Substitutions in a minibinder against a Kickxellomycotina glutaredoxin-like protein

The target was a glutaredoxin-like protein from Kickxellomycotina.

Target sequence: MSQKKLLLTIFTHAECQLCRNAKAKLAIVQEKVPFDIQEVDIKSPENKKWFDEYRYDVPVVHANEKFLLWHQVDIESTIKKLQDILKS

Starting minibinder sequence: SKRKRRRWLRFIKRALREALAGVPDVYRQAADAVEGIANDPKLSDDEVKAHMVRILSSFAPGAGVVLAAMN

Here is the predicted structure of the unmutated complex.
């Protein structure tokens, strides 16, 4: 049986420069902490709940379906937060 | 009130412009977000201010403190 898994979800939309920046930073974080990442387009019709909640705050990132961060990714603090999640 | 929201909006946009001077695409995104917040009829004035403070503090923490103290 394998170790604990991390799934990150990043909430974005097409015209989001901050989202592009955050994805680049998360790629660097991924070199230090193993995780899978999925992207949710908040402007897609099926995601109206997330549009209503996050439309002013993208990017927003959840780790294992719990809020992690928004707006910008700080590489070092994000590594520490994810390592803490893996230890708990 | 619309008058308070416009005053806060002018402050935050100036602060964001200074903080994000080298990154105009980021500035435009943040400015559009705070404009949307300021004009959102579903938000109370307290909610608008709190949301603007959160966004400003992500980019210019000192200016976020000043905005939080504004009336």
């Amino acid at each position: 049986m394998s170790q604990k898994k991390l799934l990150l979800t990043i909430f974005t939309h097409a015209e989001c420069q901050l989202c592009r920046n955050a994805k680049a930073k998360l790629a660097i974080v991924q070199e230090k902490v193993p995780f899978d990442i999925q992207e949710v387009d908040i402007k897609s019709p099926e995601n109206k709940k997330w549009f209503d909640e996050y439309r002013y705050d993208v990017p927003v990132v959840h780790a294992n379906e719990k809020f992690l961060l928004w707006h910008q990714v700080d590489i070092e603090s994000t590594i520490k937060k994810l390592q803490d999640i893996l230890k708990s | 009130s619309k008058r308070k929201r416009r005053r806060w909006l002018r402050f935050i946009k100036r602060a964001l412009r200074e903080a994000l001077a080298g990154v105009p695409d980021v500035y435009r995104q943040a400015a559009d977000a705070v404009e949307g917040i300021a004009n959102d009829p579903k938000l109370s004035d307290d909610e608008v201010k709190a949301h603007m403070v959160r966004i400003l503090s992500s980019f210019a923490p000192g200016a976020g403190v000043v905005l939080a103290a504004m009336n």

All structures and binding outcomes described here were computed predictions, not measurements.

The starting design served as the initial reference. Gln29Ser shortened a glutamine in the binder's second helix that lay against target Cys16 and Leu18 and hydrogen-bonded to the backbone of target Gln17, Leu18 and Val58. Built into the reference, the substitution was predicted to loosen binding greatly, and it was dropped. The variant could not be placed reliably on the target. Serine was probably too short to reach the backbone groups that the glutamine had engaged.

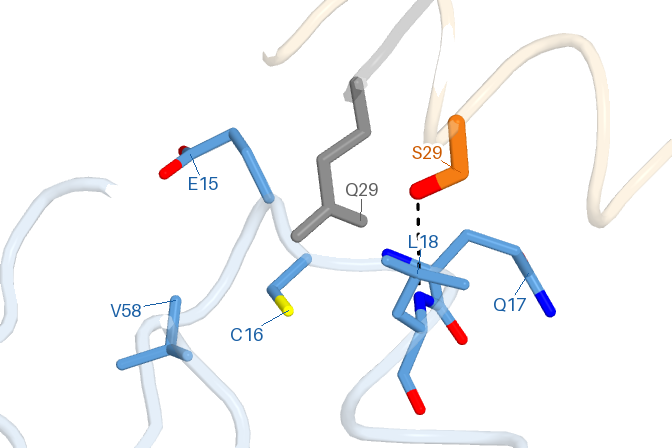
Binder Gln29Ser near target Cys16, Gln17, Leu18 and Val58, with the old side chain in gray, the new one in orange and target residues in blue. Throughout, dashed lines are the polar contacts of just the one model drawn; the text counts only contacts that most of the models share.

Ser58Phe altered the binder's third helix, where the serine touched and hydrogen-bonded to target His71 and made a backbone hydrogen bond to target Gln72. In short, predicted binding was far worse, and the reference stood. No dependable complex emerged, possibly because a phenyl ring needed more room than the site offered and had no hydroxyl for the histidine.

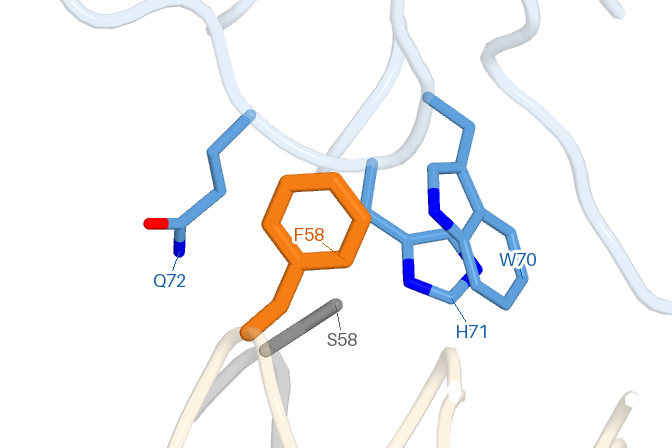
Binder Ser58Phe with target Trp70, His71 and Gln72.

Ser58Tyr replaced the same serine, beside target His71 and Gln72, with a ring bearing a hydroxyl. Binding of this variant was expected to fall far below that of the reference, and it was not kept. Its position on the target was uncertain. A hydroxyl at the far end of a bulky ring apparently could not stand in for one close to the helix.

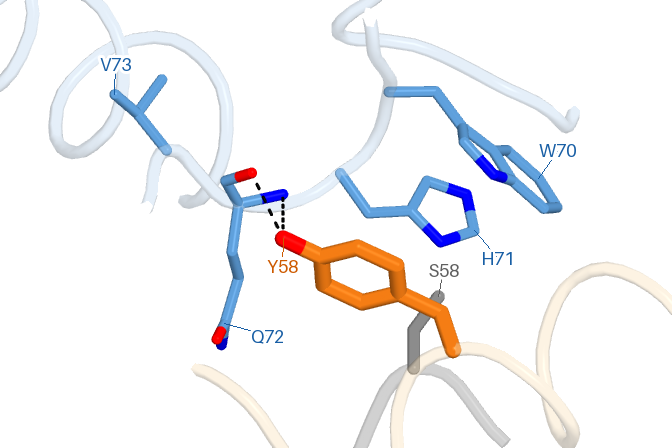
Binder Ser58Tyr with target Trp70, His71, Gln72 and Val73.

Ser58Thr added only a methyl group to the serine that bonded to target His71 and Gln72. Here the substitution lowered predicted binding, so serine stayed. Threonine kept the hydrogen bond to His71 and touched both target residues, but the backbone bond to Gln72 disappeared, as did the packing of binder His51 against target Asp57. Even a small branch may have disturbed the seating of the third helix.

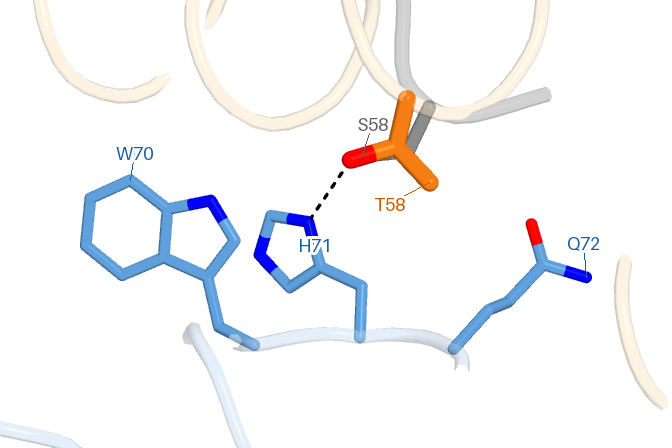
Binder Ser58Thr beside target Trp70, His71 and Gln72.

Ile37Met exchanged a branched side chain in the second helix, which rested on target Tyr56, for a longer, unbranched one. Its effect was to reduce predicted affinity, and it was set aside. Methionine still touched Tyr56, so the contacts did not explain the loss. Its greater flexibility may have made it more costly to hold in place.

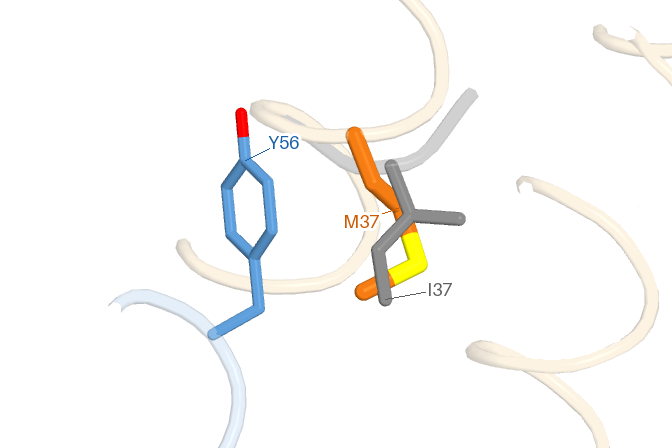
Binder Ile37Met with target Tyr56.

Ser58Arg put a long, positively charged side chain where the serine met target His71 and Gln72. Introduced into the reference, it weakened modelled binding sharply and was discarded. No reliable binding arrangement was found. Together with the aromatic variants, this suggested that the position tolerated bulk poorly, whether charged or neutral.

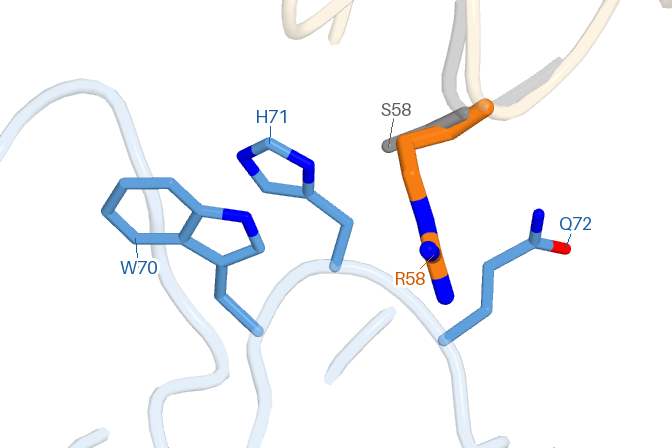
Binder Ser58Arg, laid onto the reference's pose, with target Trp70, His71 and Gln72.

Ala33Leu enlarged a second-helix alanine that contacted target Tyr56. The likely result was worse binding, and the reference was unchanged. Leucine still met Tyr56, and binder Gln29, Leu43 and Ile55 gained contacts with target Gln17, Tyr56 and His71, respectively. However, binder Asp25 lost touch with target Gln17, and hydrogen bonds were lost from binder Gln29 to the target Val58 backbone and from the binder Gly36 backbone to target Tyr56. Such scattered changes suggested that the binder had shifted to accommodate the leucine.

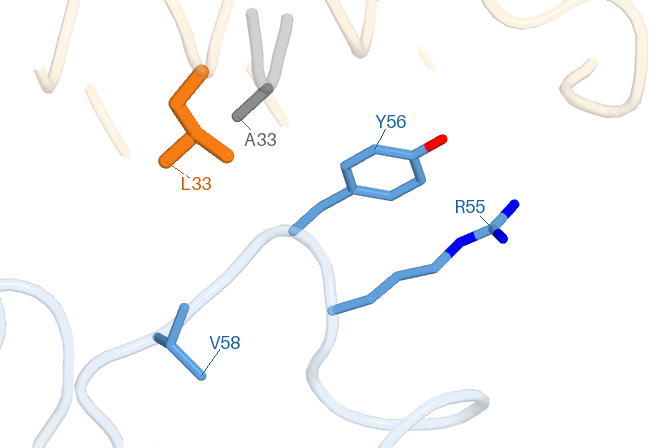
Binder Ala33Leu with target Arg55, Tyr56 and Val58.

Asp40Leu removed a carboxylate, in the loop between the binder's second and third helices, that hydrogen-bonded to target Tyr56. With this variant, binding was expected to decrease steeply relative to the reference, so aspartate was retained. The modelled complex was too uncertain to interpret. Leucine's side chain cannot accept a hydrogen bond, and the loss of that polar link was a plausible cause.

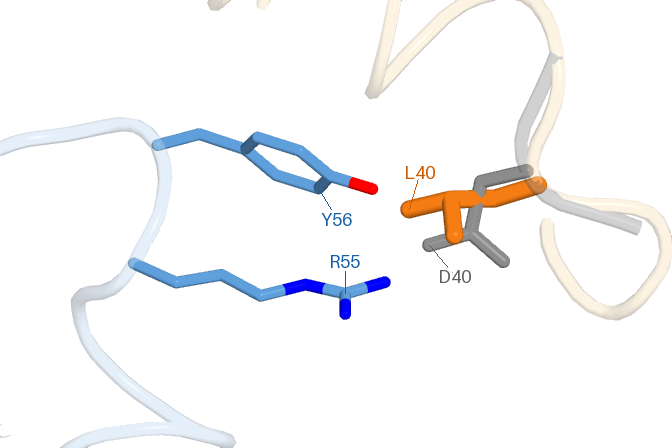
Binder Asp40Leu, overlaid on the reference's pose, with target Arg55 and Tyr56.

Gln29Phe placed an aromatic ring where the glutamine touched target Cys16 and Leu18 and bonded to the nearby target backbone. Here predicted binding dropped by a large margin, and the variant was rejected. It adopted no trustworthy position on the target. As with serine, the result pointed to a need for both reach and hydrogen bonding, which hydrophobic bulk could not satisfy.

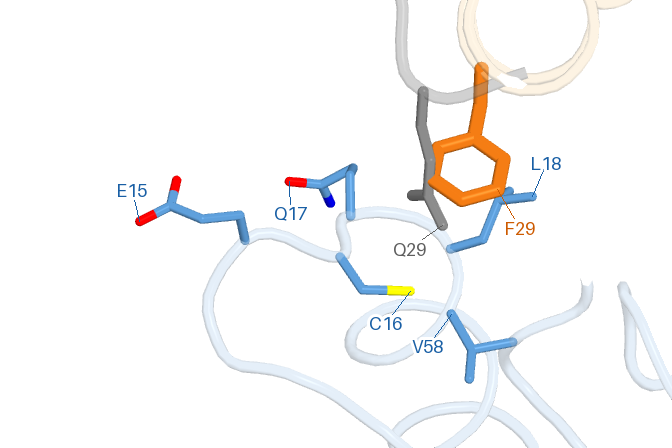
Binder Gln29Phe with target Cys16, Gln17, Leu18 and Val58.

His51Tyr changed a third-helix histidine that lay against target Tyr56 and Asp57 and hydrogen-bonded to the latter. The substitution lowered computed affinity and was not carried forward. Tyrosine kept only the Tyr56 contact. Binder Gln29 also lost its bond to the target Val58 backbone, and binder Ala33 parted from target Tyr56. The larger ring may have displaced neighboring parts of the interface.

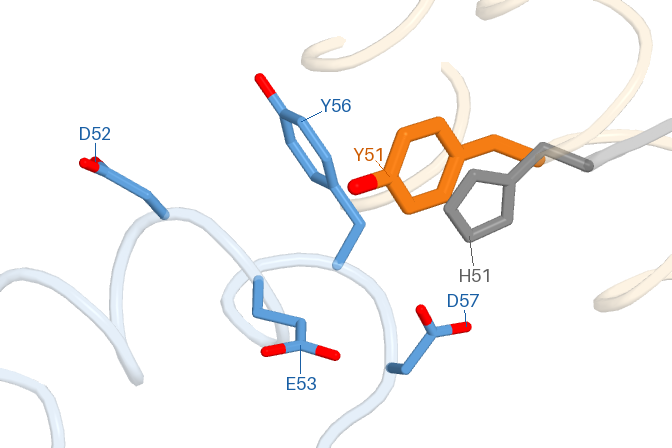
Binder His51Tyr with target Asp52, Glu53, Tyr56 and Asp57.

Phe59Gly removed a third-helix side chain that spanned target Leu18 and Gln72. Made in the reference, this substitution was predicted to loosen binding severely, and phenylalanine stayed. The variant gave no credible complex. Glycine probably left a gap where the ring had been and may also have destabilized the helix.

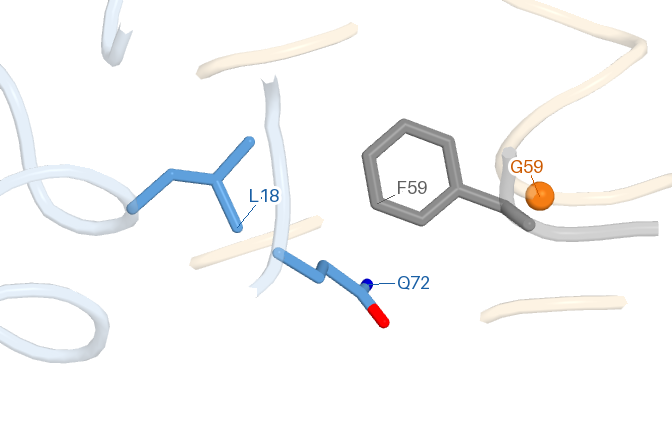
Binder Phe59Gly with target Leu18 and Gln72.

Ala33Thr gave the alanine facing target Tyr56 an additional methyl group and a hydroxyl. In brief, predicted binding was better, and this variant became the reference. Threonine rested on Tyr56, while binder Gln29 lost its bond to the target Val58 backbone and binder His51 lost both its packing and its hydrogen bond with target Asp57. These contacts did not account for the gain. Threonine may have filled the space beside the tyrosine more closely than alanine, without the bulk of leucine.

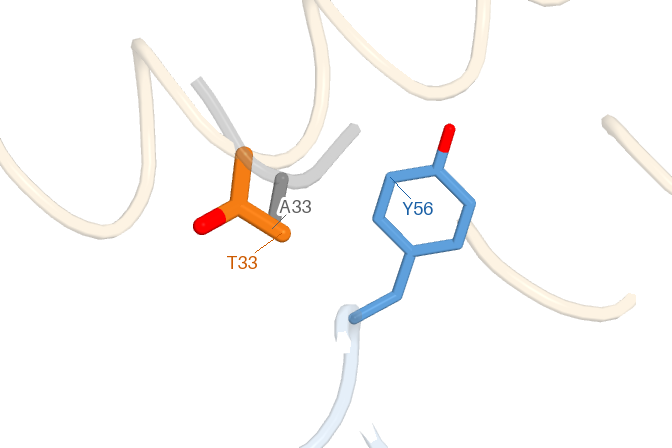
Binder Ala33Thr with target Tyr56.

Gln29Ile, made with Thr33 in place, replaced the glutamine that still touched target Cys16 and Leu18 and bonded to the backbone of target Gln17 and Leu18. Binding was expected to decline greatly from that of the new reference, and the substitution was dropped. No well-defined complex was obtained. Isoleucine, like serine and phenylalanine, lacked the extended amide that this site appeared to require.

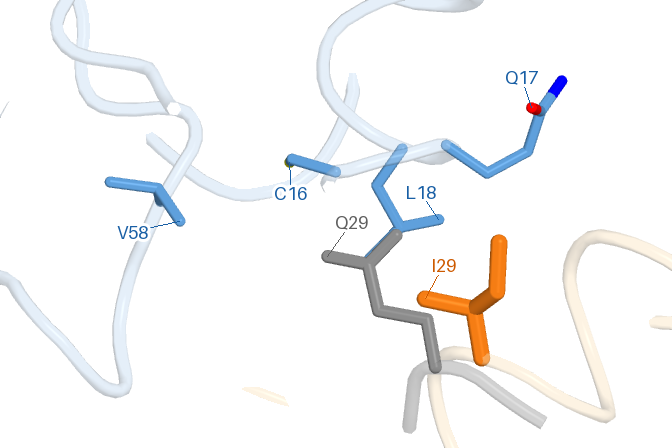
Binder Gln29Ile with target Cys16, Gln17, Leu18 and Val58.

Arg54Gln neutralized a third-helix arginine that formed a salt bridge with target Asp57 and lay against target Trp70. Here the substitution cut predicted binding sharply, so arginine was kept. The variant's placement was unreliable. Being shorter and uncharged, glutamine could not form the salt bridge and probably covered less of the tryptophan, although the two effects were not separated.

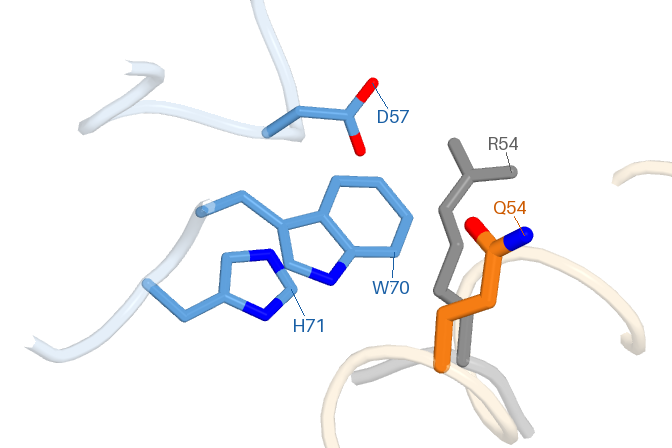
Binder Arg54Gln with target Asp57, Trp70 and His71.

Val26Asp introduced a negative charge at a second-helix valine that touched target Leu18. Its effect was to raise predicted affinity, and it joined Thr33 in the reference. Aspartate preserved the Leu18 contact and added a hydrogen bond to target Asn21, while binder Phe59 gained contact with target His71. The new bond was the likely benefit, since a short carboxylate could engage the asparagine amide while remaining beside the leucine.

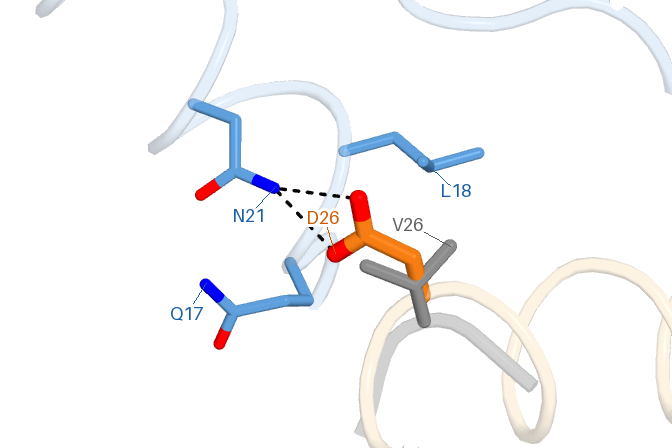
Binder Val26Asp with target Gln17, Leu18 and Asn21.

Phe59Arg exchanged the ring that now contacted target Leu18, His71 and Gln72 for a flexible, charged side chain. Placed in the reference, it was predicted to weaken binding greatly and was discarded. No convincing bound arrangement resulted. Taken with the glycine variant, this suggested that the site depended on a broad nonpolar surface, which length alone could not replace.

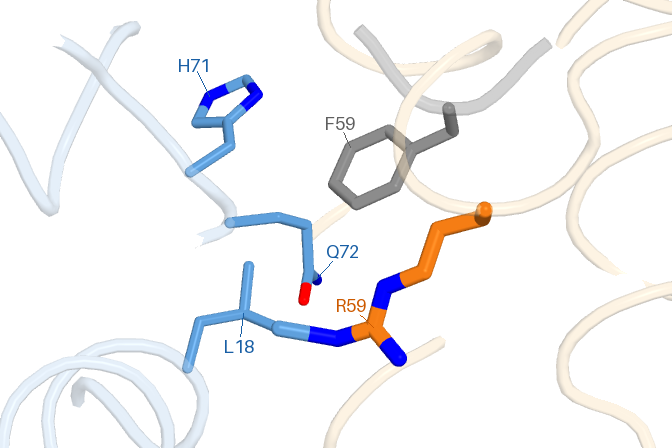
Binder Phe59Arg with target Leu18, His71 and Gln72.

Ala30Leu enlarged a second-helix alanine that had no consistent contact with the target. The prediction was better binding, and the substitution was carried forward. The new leucine reached target Leu18, while binder Phe59 gave up its own contact with that residue and remained against target His71 and Gln72. Packing between the two leucines may have covered this hydrophobic spot more effectively than the ring had.

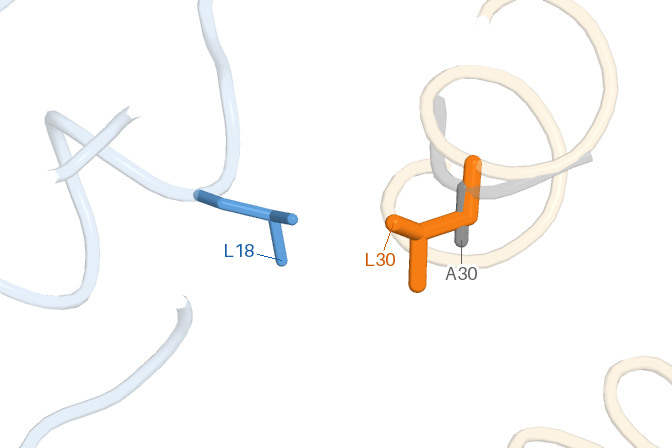
Binder Ala30Leu with target Leu18.

The best design overall was Val26Asp + Ala30Leu + Ala33Thr. It was predicted to bind far better than the starting design, and its interface was modelled with confidence.

Final minibinder sequence: SKRKRRRWLRFIKRALREALAGVPDDYRQLADTVEGIANDPKLSDDEVKAHMVRILSSFAPGAGVVLAAMN

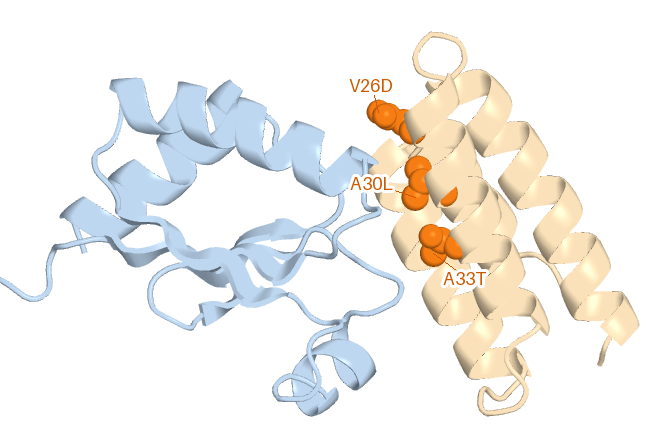
The whole final complex, with the target in pale blue, the binder in pale orange and the side chains of Val26Asp + Ala30Leu + Ala33Thr as orange spheres.

Overall, the predictions favored a binder that engaged three neighboring parts of the target. Around target Cys16, Gln17 and Leu18, they favored glutamine at binder position 29, whose amide reached the target backbone. Beside it, binder Leu30 supplied hydrophobic packing against target Leu18, and binder Asp26 supplied a hydrogen-bond acceptor for target Asn21. Around target Tyr56, the preferred binder residues were a compact threonine at 33, isoleucine at 37, histidine at 51 and aspartate at 40, which in the final design also formed a salt bridge with target Arg55. Along target Trp70, His71 and Gln72, the predictions favored arginine at binder position 54, paired with target Asp57, together with a small hydroxyl side chain, serine, at 58 and a phenyl ring at 59.

The binder changes most strongly disfavored were removing the amide at 29, the carboxylate at 40, the arginine at 54 or the ring at 59, and placing a large side chain at 58. Leucine at 33, methionine at 37, tyrosine at 51 and threonine at 58 carried smaller but clear predicted costs. The predictions thus favored preserving the anchoring side chains while adjusting the fit of the second helix against target Leu18, Asn21 and Tyr56.